# Mutating an antibody Fv against a PIN domain protein

The starting design is an antibody Fv that sits, mainly through its heavy-chain loops, on a largely helical surface of a PIN domain-containing protein from Bacteroidota.

Target: MLYQVIIVVDTNIIFSGVLNPNGRISDLLLNSFQSFDFYAPTFILEELKKHRGKLLQISKLEEHELDFIQGVIIKKVKLIDIENISSKIWEKSLNLVHDVDEFDAPFIALSLQLKSPLWTGDKKLIRGLNKKGFNLVLDTKTISKMR

Starting Fv: VH: EVQLQQSGPELVQPGASVKISCKTSGYLLYYFKMHWVKQSHGKSLEWIGGISPVYDETSYKQSFKDKATLTVDKSSSTAYMELNSLTSEDSAVYYCATLRLLYWGQGTLVTVSA VL: DILLTQSPAILSVSPGERVSFSCRASQSVSNRLHWFQQRINGSPRLLIEYASNLASGIPSRFSGSGSGTDFTLTINSVESEDIADYYCQQDYNTPWTFGSGTKLEIK

Backbone model:
């Protein structure tokens, strides 16, 4: 019987997958549907739109190539409207991240709501939350091993 | 602790305009719609509208479309509501609120002199 | 616009009594009905979200029930600090709307 682990992905994981289509992060996003069920906040779509110029510049991709890669990656990710997360979960998320990085609050809130790990490349966030007893923040190395 | 800090009370003459500020953390302002609510003395609360910087969307209750203008300055993490052509009917306490009305500012009293 | 009708306008009770606040919507709002407390000179404070879910930091003497069009806020043993105005609010459709409020008085 197939078993999938729910994984919340942050904006920079999505960006890294798009920027390096042949890289490890892109491989994990595209080819892990037997192991992982990926989730992210809906606003990542707006982040991709806002940073399109930067994404084209860094990736050296043509516009149609960027659109294709983004489309394929986004199809692997289930999008959640974070305004539906309860006030209790929001307050716990804010308390966890207020002295680490408040801009991570939405991703931590979704991770708490889904009772599932956050995949991030932010080592400062991982260490800061581990010190507070929140250990459901995983780096790419760990995600690779879990596949 | 989450804080929405509004500008202080305004005493203004009829026909004037007023701009109320609401300062909060940059991440709240960016990710969540900021709502504005009117409360006239001794009366219920009335939703004016909301602004979402991440989606670049602004919405208004129809009765406020020609009265209120909502804006955001991302660099200062401040939302604004401008009320124009003030009359005595605009005298009220105005609140900002975010995260589907979980966090509220302290309110800004606007008094329009007769 | 969705009209929220609160009744009664004023509740006057003794400390320790059970009290219930009614909110009726002019059309279904599913579970998108929320309750707020506003003390004198204070900002509104969320008590109950999604009809029945107690907000963080709110005493367990508060509870909510209902769905669709008929909703109830209950305080099972009123305390003096509960003197306030109570409002229901819907976010099912824009414009968002509030009820006219119920004032709780303590005898």
């Amino acid at each position: 019987m197939l078993y999938q682990v729910i994984i919340v992905v942050d904006t920079n994981i999505i960006f890294s997958g798009v920027l390096n289509p042949n890289g490890r992060i892109s491989d994990l996003l595209l080819n892990s549907f037997q192991s992982f069920d990926f989730y992210a906040p809906t606003f990542i779509l707006e982040e991709l739109k806002k940073h399109r110029g930067k994404l084209l510049q860094i990736s050296k991709l043509e516009e149609h190539e960027l659109d294709f890669i983004q489309g394929v990656i986004i199809k692997k990710v289930k999008l959640i409207d974070i305004e539906n997360i309860s006030s209790k979960i929001w307050e716990k998320s804010l308390n966890l991240v207020h002295d680490v990085d408040e801009f991570d609050a939405p991703f931590i809130a979704l991770s708490l709501q889904l009772k599932s790990p956050l995949w991030t490349g932010d080592k400062k966030l991982i260490r800061g939350l581990n010190k507070k007893g929140f250990n459901l923040v995983l780096d790419t190395k760990t995600i690779s091993k879990m596949r | 602790e989450v804080q929405l800090q509004q500008s202080g009370p305004e005493l203004v003459q009829p026909g004037a305009s007023v701009k109320i500020s609401c300062k909060t953390s940059g991440y709240l302002l960016y990710y969540f719609k900021m709502h504005w609510v009117k409360q006239s003395h001794g009366k219920s609360l009335e939703w004016i509208g909301g602004i979402s910087p991440v989606y670049d969307e602004t919405s208004y209750k129809q009765s406020f479309k020609d009265k209120a203008t909502l804006t955001v300055d991302k660099s200062s993490s401040t939302a604004y509501m401008e009320l124009n052509s003030l009359t005595s009917e605009d005298s009220a306490v105005y609140y900002c609120a975010t995260l589907r009305l979980l966090y509220w500012g302290q309110g800004t009293l606007v008094t329009v002199s007769a | 616009d969705i009209l929220l009708t609160q009744s009664p306008a004023i509740l006057s009770v003794s400390p320790g009594e059970r009290v219930s606040f009614s909110c009726r919507a002019s059309q279904s709002v599913s579970n998108r009905l929320h309750w707020f407390q506003q003390r004198i000179n204070g900002s509104p404070r969320l008590l109950i979200e999604y009809a029945s879910n107690l907000a963080s930091g709110i005493p367990s003497r508060f509870s909510g029930s209902g769905s669709g069009t008929d909703f109830t806020l209950t305080i099972n043993s009123v305390e003096s600090e509960d003197i306030a105005d109570y409002y229901c609010q819907q976010d099912y459709n824009t414009p968002w709307t509030f009820g006219s409020g119920t004032k709780l008085e303590i005898k």

All structures, and all effects of mutations on binding, are computed rather than measured. Antibody residues are marked HC (heavy chain) or LC (light chain) and numbered sequentially along each chain.

In CDR-H1, HC Tyr27, Tyr31 and Phe32 cover a hydrophobic patch that includes target Phe43, Trp90 and Phe103. CDR-H2 reaches target Glu46 and Lys50. In CDR-H3, HC Leu99 rests on target Trp90, and HC Arg100 forms a salt bridge with target Glu83. Each step mutates the parent, the best design so far, and is compared with it.

## Step 1: HC Arg100→Thr + LC Leu54→Glu

Predicted affinity is far lower, and the pair is dropped. Threonine cannot reproduce the salt bridge to target Glu83, whereas LC Leu54 only grazes target Lys88. The arginine is the likelier loss, but the variant cannot be placed reliably enough to tell.

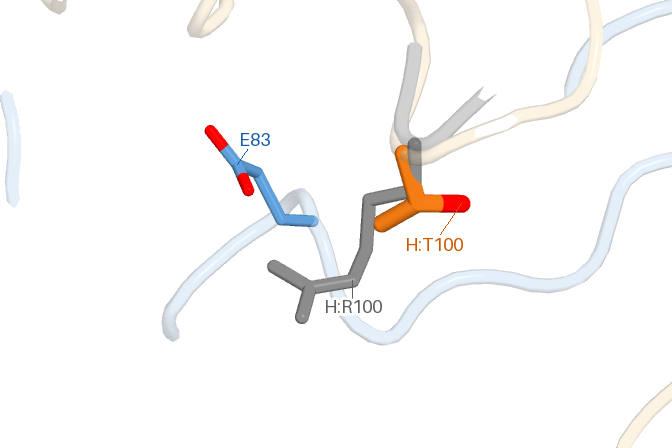
HC Arg100→Thr beside target Glu83, with the old side chain gray, the new one orange and target residues blue. Here and below, any dashes link polar atoms that lie close in one sampled model; only those that persist from model to model count as bonds in the text.

## Step 2: HC Val54→Ile + LC Leu54→Ser

This variant outperforms the parent in silico and replaces it. HC Ile54 keeps the backbone hydrogen bond to target Lys50 and, being larger than valine, reaches target Phe43. LC Ser54 remains marginal. HC Tyr30 trades a hydrogen bond to target Lys50 for packing against target Phe103. Added hydrophobic contact may explain the gain, though neither mutation is isolated.

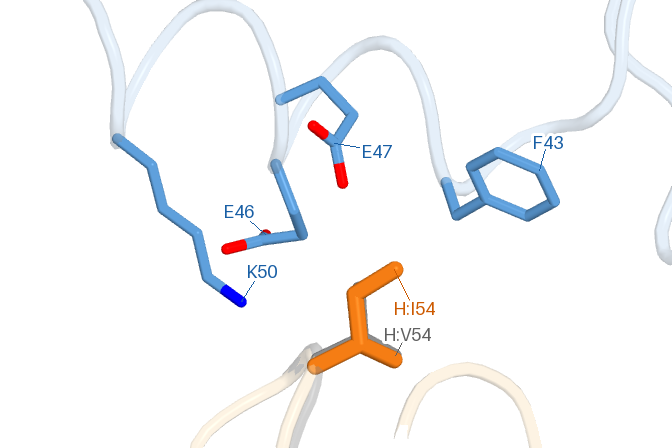
HC Val54→Ile with target Phe43, Glu46, Glu47 and Lys50.

## Step 3: HC Tyr31→Ala + HC Pro53→Glu

These mutations are predicted to impair binding severely and are discarded. No dependable complex emerges. In the parent, HC Tyr31 lies against target Phe43, Phe103 and Pro106 and hydrogen-bonds to the Phe103 backbone. Alanine would vacate that space, probably outweighing any attraction between the new glutamate and target Lys50.

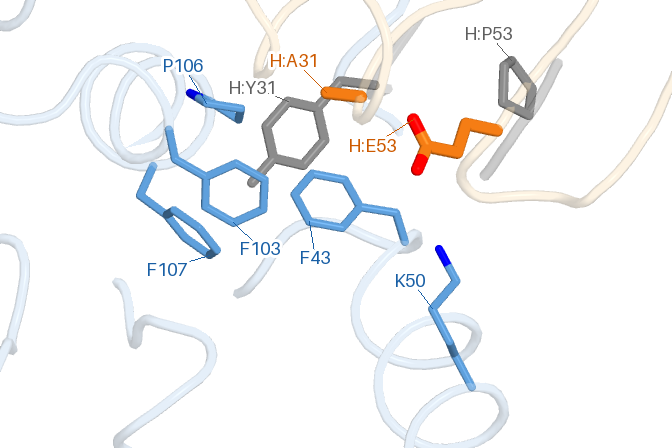
HC Tyr31→Ala + HC Pro53→Glu with target Phe43, Lys50, Phe103 and Pro106.

## Step 4: HC Gly26→Leu + HC Pro53→Tyr + HC Ile54→Thr

Predicted affinity is about the same, so the parent stays. HC Leu26 gains packing against target Phe103, while HC Tyr53, like proline, hardly meets the target. HC Thr54 contacts target Glu46 instead of Phe43 and Lys50. Gains and losses may cancel.

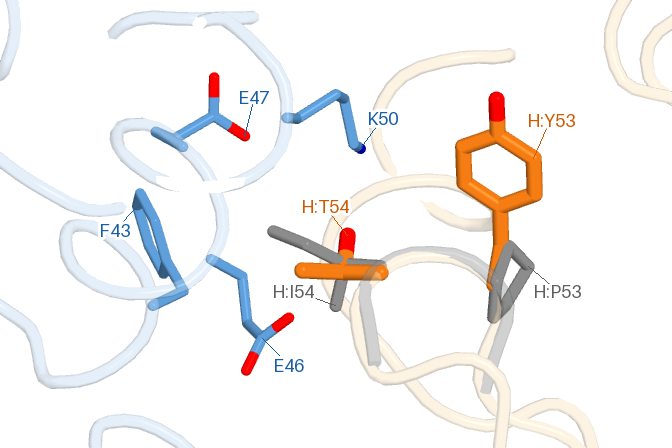
HC Pro53→Tyr + HC Ile54→Thr with target Phe43, Glu46 and Lys50.

## Step 5: HC Tyr27→Ile + HC Tyr30→Arg + HC Phe32→Met

The variant roughly matches the parent in silico and is not retained. HC Arg30 turns a hydrogen bond with target Glu47 into a salt bridge. HC Ile27 keeps only target Leu94, and HC Met32 only target Trp90. New contacts, including HC Leu28 against target Phe103, may offset the lost aromatic packing.

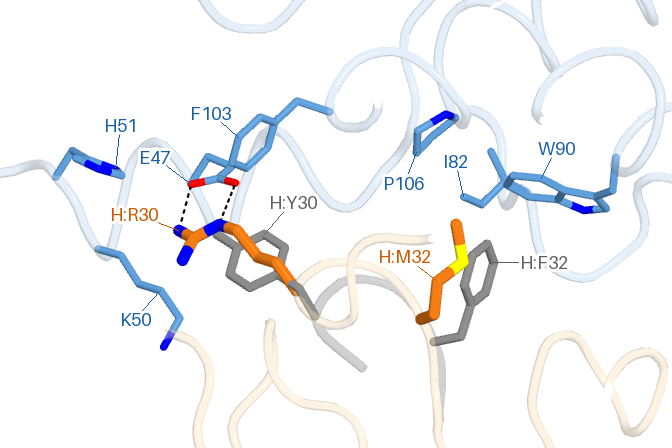
HC Tyr30→Arg + HC Phe32→Met with target Glu47, Ile82, Trp90 and Phe103.

## Step 6: HC Pro53→Ala + HC Thr58→Ile + HC Leu99→Thr

Predicted affinity is higher, and all three mutations carry forward. Their own contacts do not explain it: HC Ala53 still skims target Lys50, HC Ile58 makes no lasting contact, and HC Thr99 still meets target Trp90. However, HC Leu28 and Tyr103 now reach that tryptophan, and HC Leu102 reaches target Glu91, suggesting that the loops settle differently.

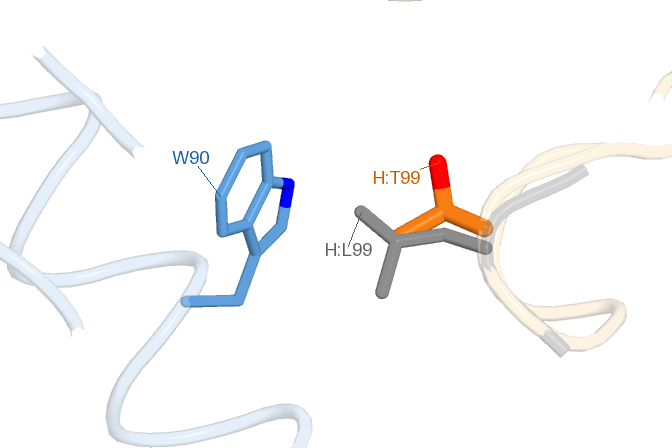
HC Leu99→Thr with target Trp90.

## Step 7: HC Ile54→Leu + HC Arg100→Asn

The pair greatly underperforms in silico and is rejected. The parent's HC Arg100 lies against target Glu83 and hydrogen-bonds to its backbone, which the shorter, neutral asparagine may not manage. Leucine at least preserves hydrophobic character near target Phe43. With no trustworthy model of this complex, that reading is tentative.

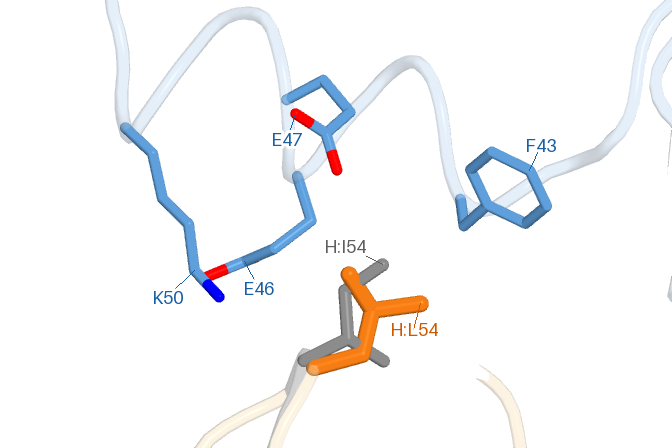
HC Ile54→Leu with target Phe43, Glu46, Glu47 and Lys50.

## Step 8: HC Tyr31→Leu + HC Thr99→Leu

Predicted affinity is much lower, and the parent stands. HC Leu31 still touches target Phe43, Phe103 and Pro106, but has no hydroxyl for the backbone hydrogen bond. HC Leu99 stays on target Trp90 while HC Leu28 and Tyr103 leave it. Either loss could contribute.

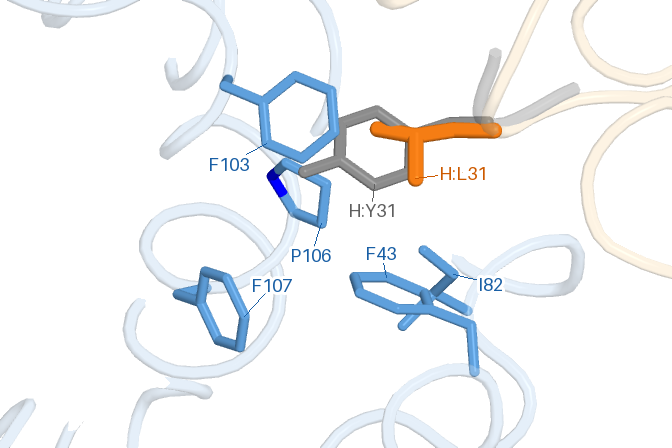
HC Tyr31→Leu with target Phe43, Ile82, Phe103 and Pro106.

## Step 9: HC Gly26→Pro + HC Tyr27→Val

Together these are predicted to improve binding, and the variant becomes the parent. HC Pro26 packs against target Phe103, which glycine scarcely reaches, and may also stiffen the loop. HC Val27 exchanges target Leu94 for Trp90 while keeping Glu102 and Phe103. Compact nonpolar residues appear to suit these aromatic neighbors.

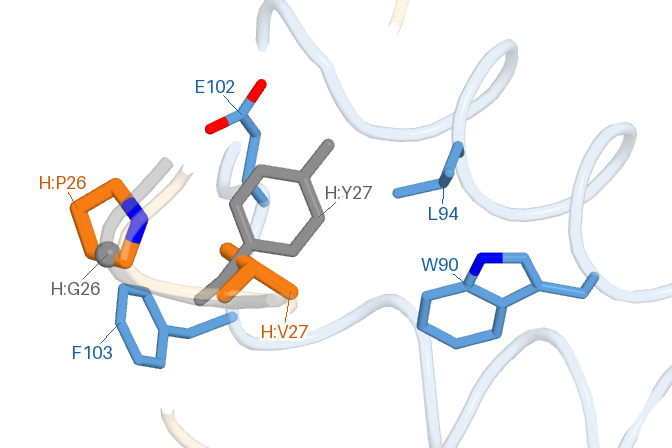
HC Gly26→Pro + HC Tyr27→Val with target Trp90, Leu94, Glu102 and Phe103.

## Step 10: HC Phe32→Asn + HC Thr99→Asn + LC Ala55→Leu

A large fall in predicted affinity rules this variant out. Both asparagines touch target Trp90, but the phenylalanine's contacts with target Ile82 and Glu83 disappear, as does the hydrogen bond from HC Tyr103 to target Glu91. LC Leu55 settles against target Ser87. Burying polar amides against a hydrophobic patch is a plausible cost.

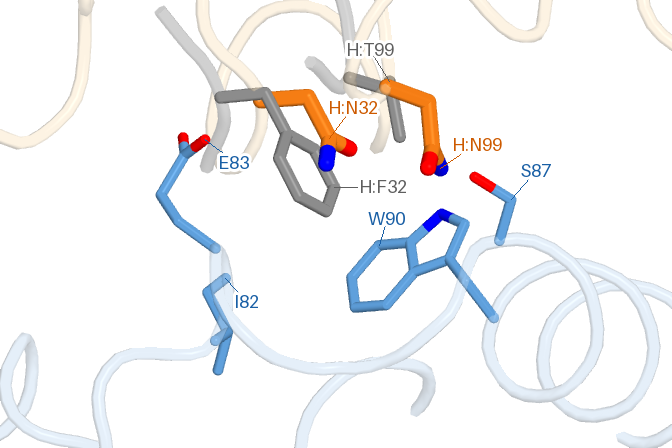
HC Phe32→Asn + HC Thr99→Asn with target Ile82, Glu83, Ser87 and Trp90.

## Step 11: HC Ile54→Leu + HC Thr99→Leu

Predicted binding is essentially unchanged, and the parent is kept. Both leucines preserve their predecessors' contacts, although neighboring residues lose some packing against target Ile82 and Trp90. This tolerance, albeit in a newer parent, implicates HC Arg100→Asn in step 7 and HC Tyr31→Leu in step 8.

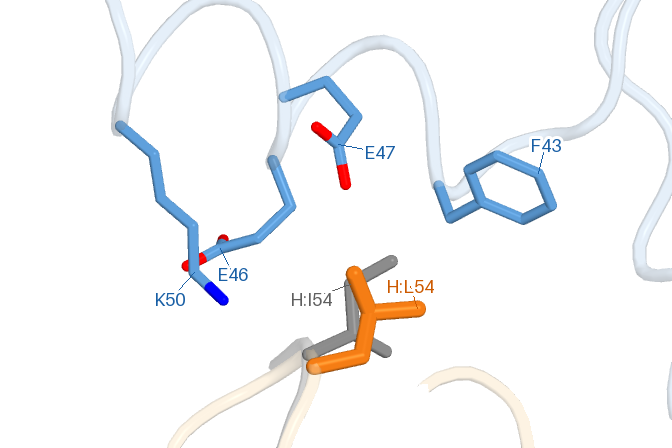
HC Ile54→Leu near target Phe43, Glu46, Glu47 and Lys50.

## Step 12: HC Val27→Asn + HC Tyr103→Arg

In silico, this pair underperforms by a wide margin and is dropped. HC Asn27 loses target Trp90 and only brushes Glu102 and Phe103. HC Arg103 forms a salt bridge with target Glu91 but gives up the tyrosine's packing against target Trp90. The charge pair apparently cannot repay the lost nonpolar contact.

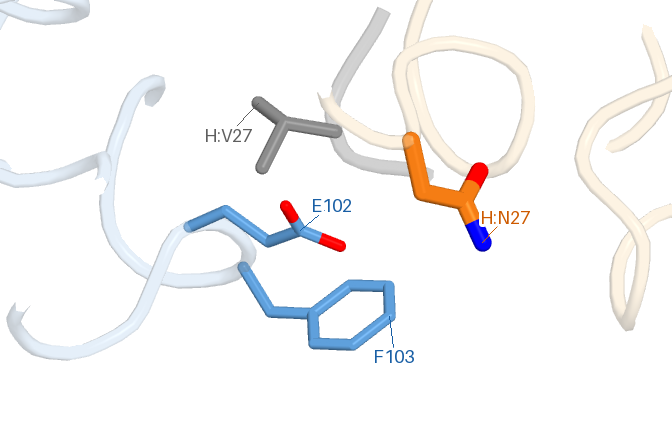
HC Val27→Asn with target Glu102 and Phe103, the old binder superimposed on the new pose.

## Step 13: HC Val27→Tyr + HC Ile54→Leu + HC Thr99→Leu

Predicted affinity is lower, so the parent remains. The leucines retain the existing contacts, but HC Tyr27 meets target Leu94 instead of Trp90, and HC Tyr103 also leaves the tryptophan. Only HC position 27 differs from step 11, so valine is favored over tyrosine in this setting, perhaps because it fits better beside target Trp90.

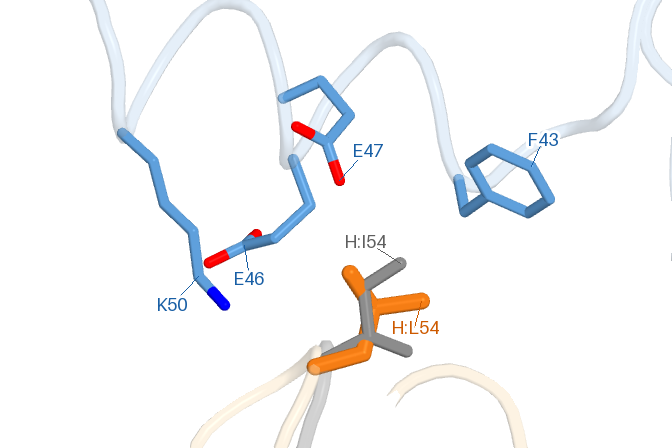
HC Ile54→Leu alongside target Phe43, Glu46, Glu47 and Lys50.

## Step 14: HC Arg100→Met + HC Tyr103→Met + LC Arg32→Leu

The combination is predicted to impair binding sharply and is set aside. HC Met100 packs against target Ile82, Glu83 and Trp90 but forfeits arginine's hydrogen bonds to the target backbone at Glu83 and Ile85. HC Met103 loses target Trp90 and Glu91, and LC Leu32 loses a faint contact with target Asn84. Hydrophobicity alone seems a poor substitute here.

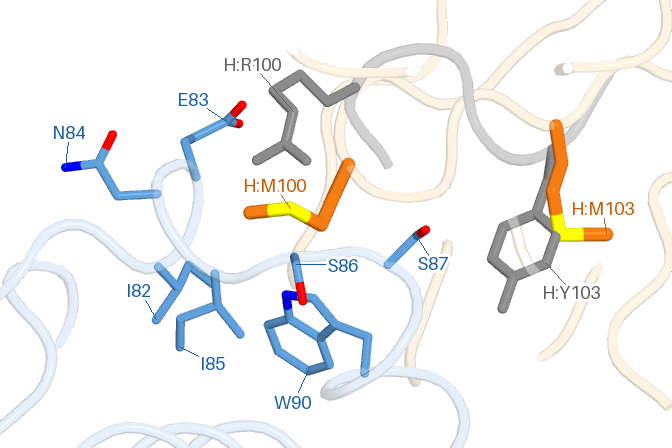
HC Arg100→Met + HC Tyr103→Met with target Ile82 through Ser87 and Trp90.

## Step 15: HC Arg100→Tyr + LC Ser54→Glu

Predicted affinity is far lower, and neither mutation is kept. The new contacts do not explain this: HC Tyr100 hydrogen-bonds to the target backbone from Ile82 to Ile85, and the LC Glu54 backbone bonds to target Lys88. Losing positive charge near target Glu83 may matter, as may the departure of HC Thr99 from target Trp90.

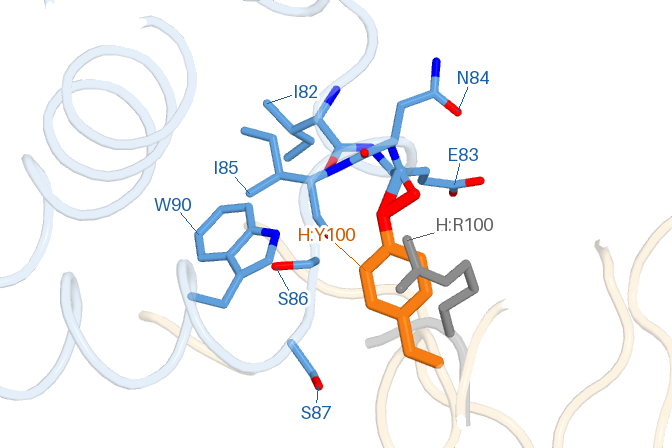
HC Arg100→Tyr with target Ile82 through Ser87 and Trp90.

## What this target wants from a binder

The best design comes from step 9 and far outperforms the start in silico. It carries HC Gly26→Pro + Tyr27→Val + Pro53→Ala + Val54→Ile + Thr58→Ile + Leu99→Thr, together with LC Leu54→Ser.

Final Fv: VH: EVQLQQSGPELVQPGASVKISCKTSPVLLYYFKMHWVKQSHGKSLEWIGGISAIYDEISYKQSFKDKATLTVDKSSSTAYMELNSLTSEDSAVYYCATTRLLYWGQGTLVTVSA VL: DILLTQSPAILSVSPGERVSFSCRASQSVSNRLHWFQQRINGSPRLLIEYASNSASGIPSRFSGSGSGTDFTLTINSVESEDIADYYCQQDYNTPWTFGSGTKLEIK

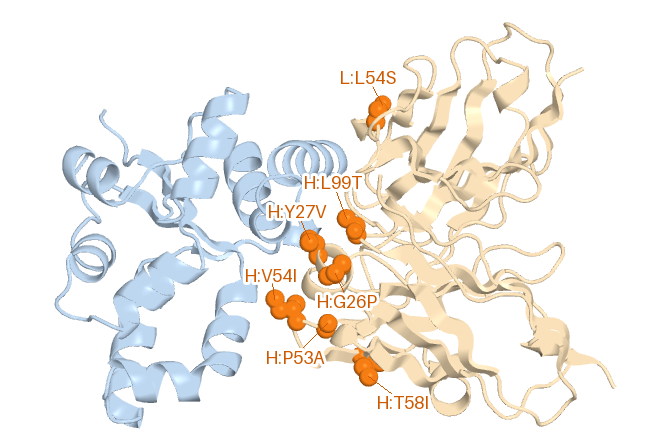
The final complex, with the target pale blue, the binder pale orange and side chains that differ from the start as orange spheres.

The predictions favor close nonpolar coverage of target Phe43, Trp90 and Phe103. HC Tyr31 appears central, combining ring packing with a hydrogen bond to the target backbone. Around it, the favored design has compact HC Pro26 and Val27 and a large hydrophobic residue at HC 32. HC 54 accepts isoleucine or leucine, and HC 99 threonine or leucine.

On the more polar side, the predictions favor a long, positive hydrogen-bond donor, HC Arg100, beside target Glu83, and HC Tyr103, which spans target Trp90 and Glu91. LC Glu49 hydrogen-bonds to target Ser87 but is untested.

The changes to avoid are replacing HC Tyr31, Arg100 or Tyr103, and placing asparagine against the hydrophobic patch. Every such variant has far lower predicted affinity, even when it gains a salt bridge or hydrogen bonds, although each also carries other mutations that may share the blame.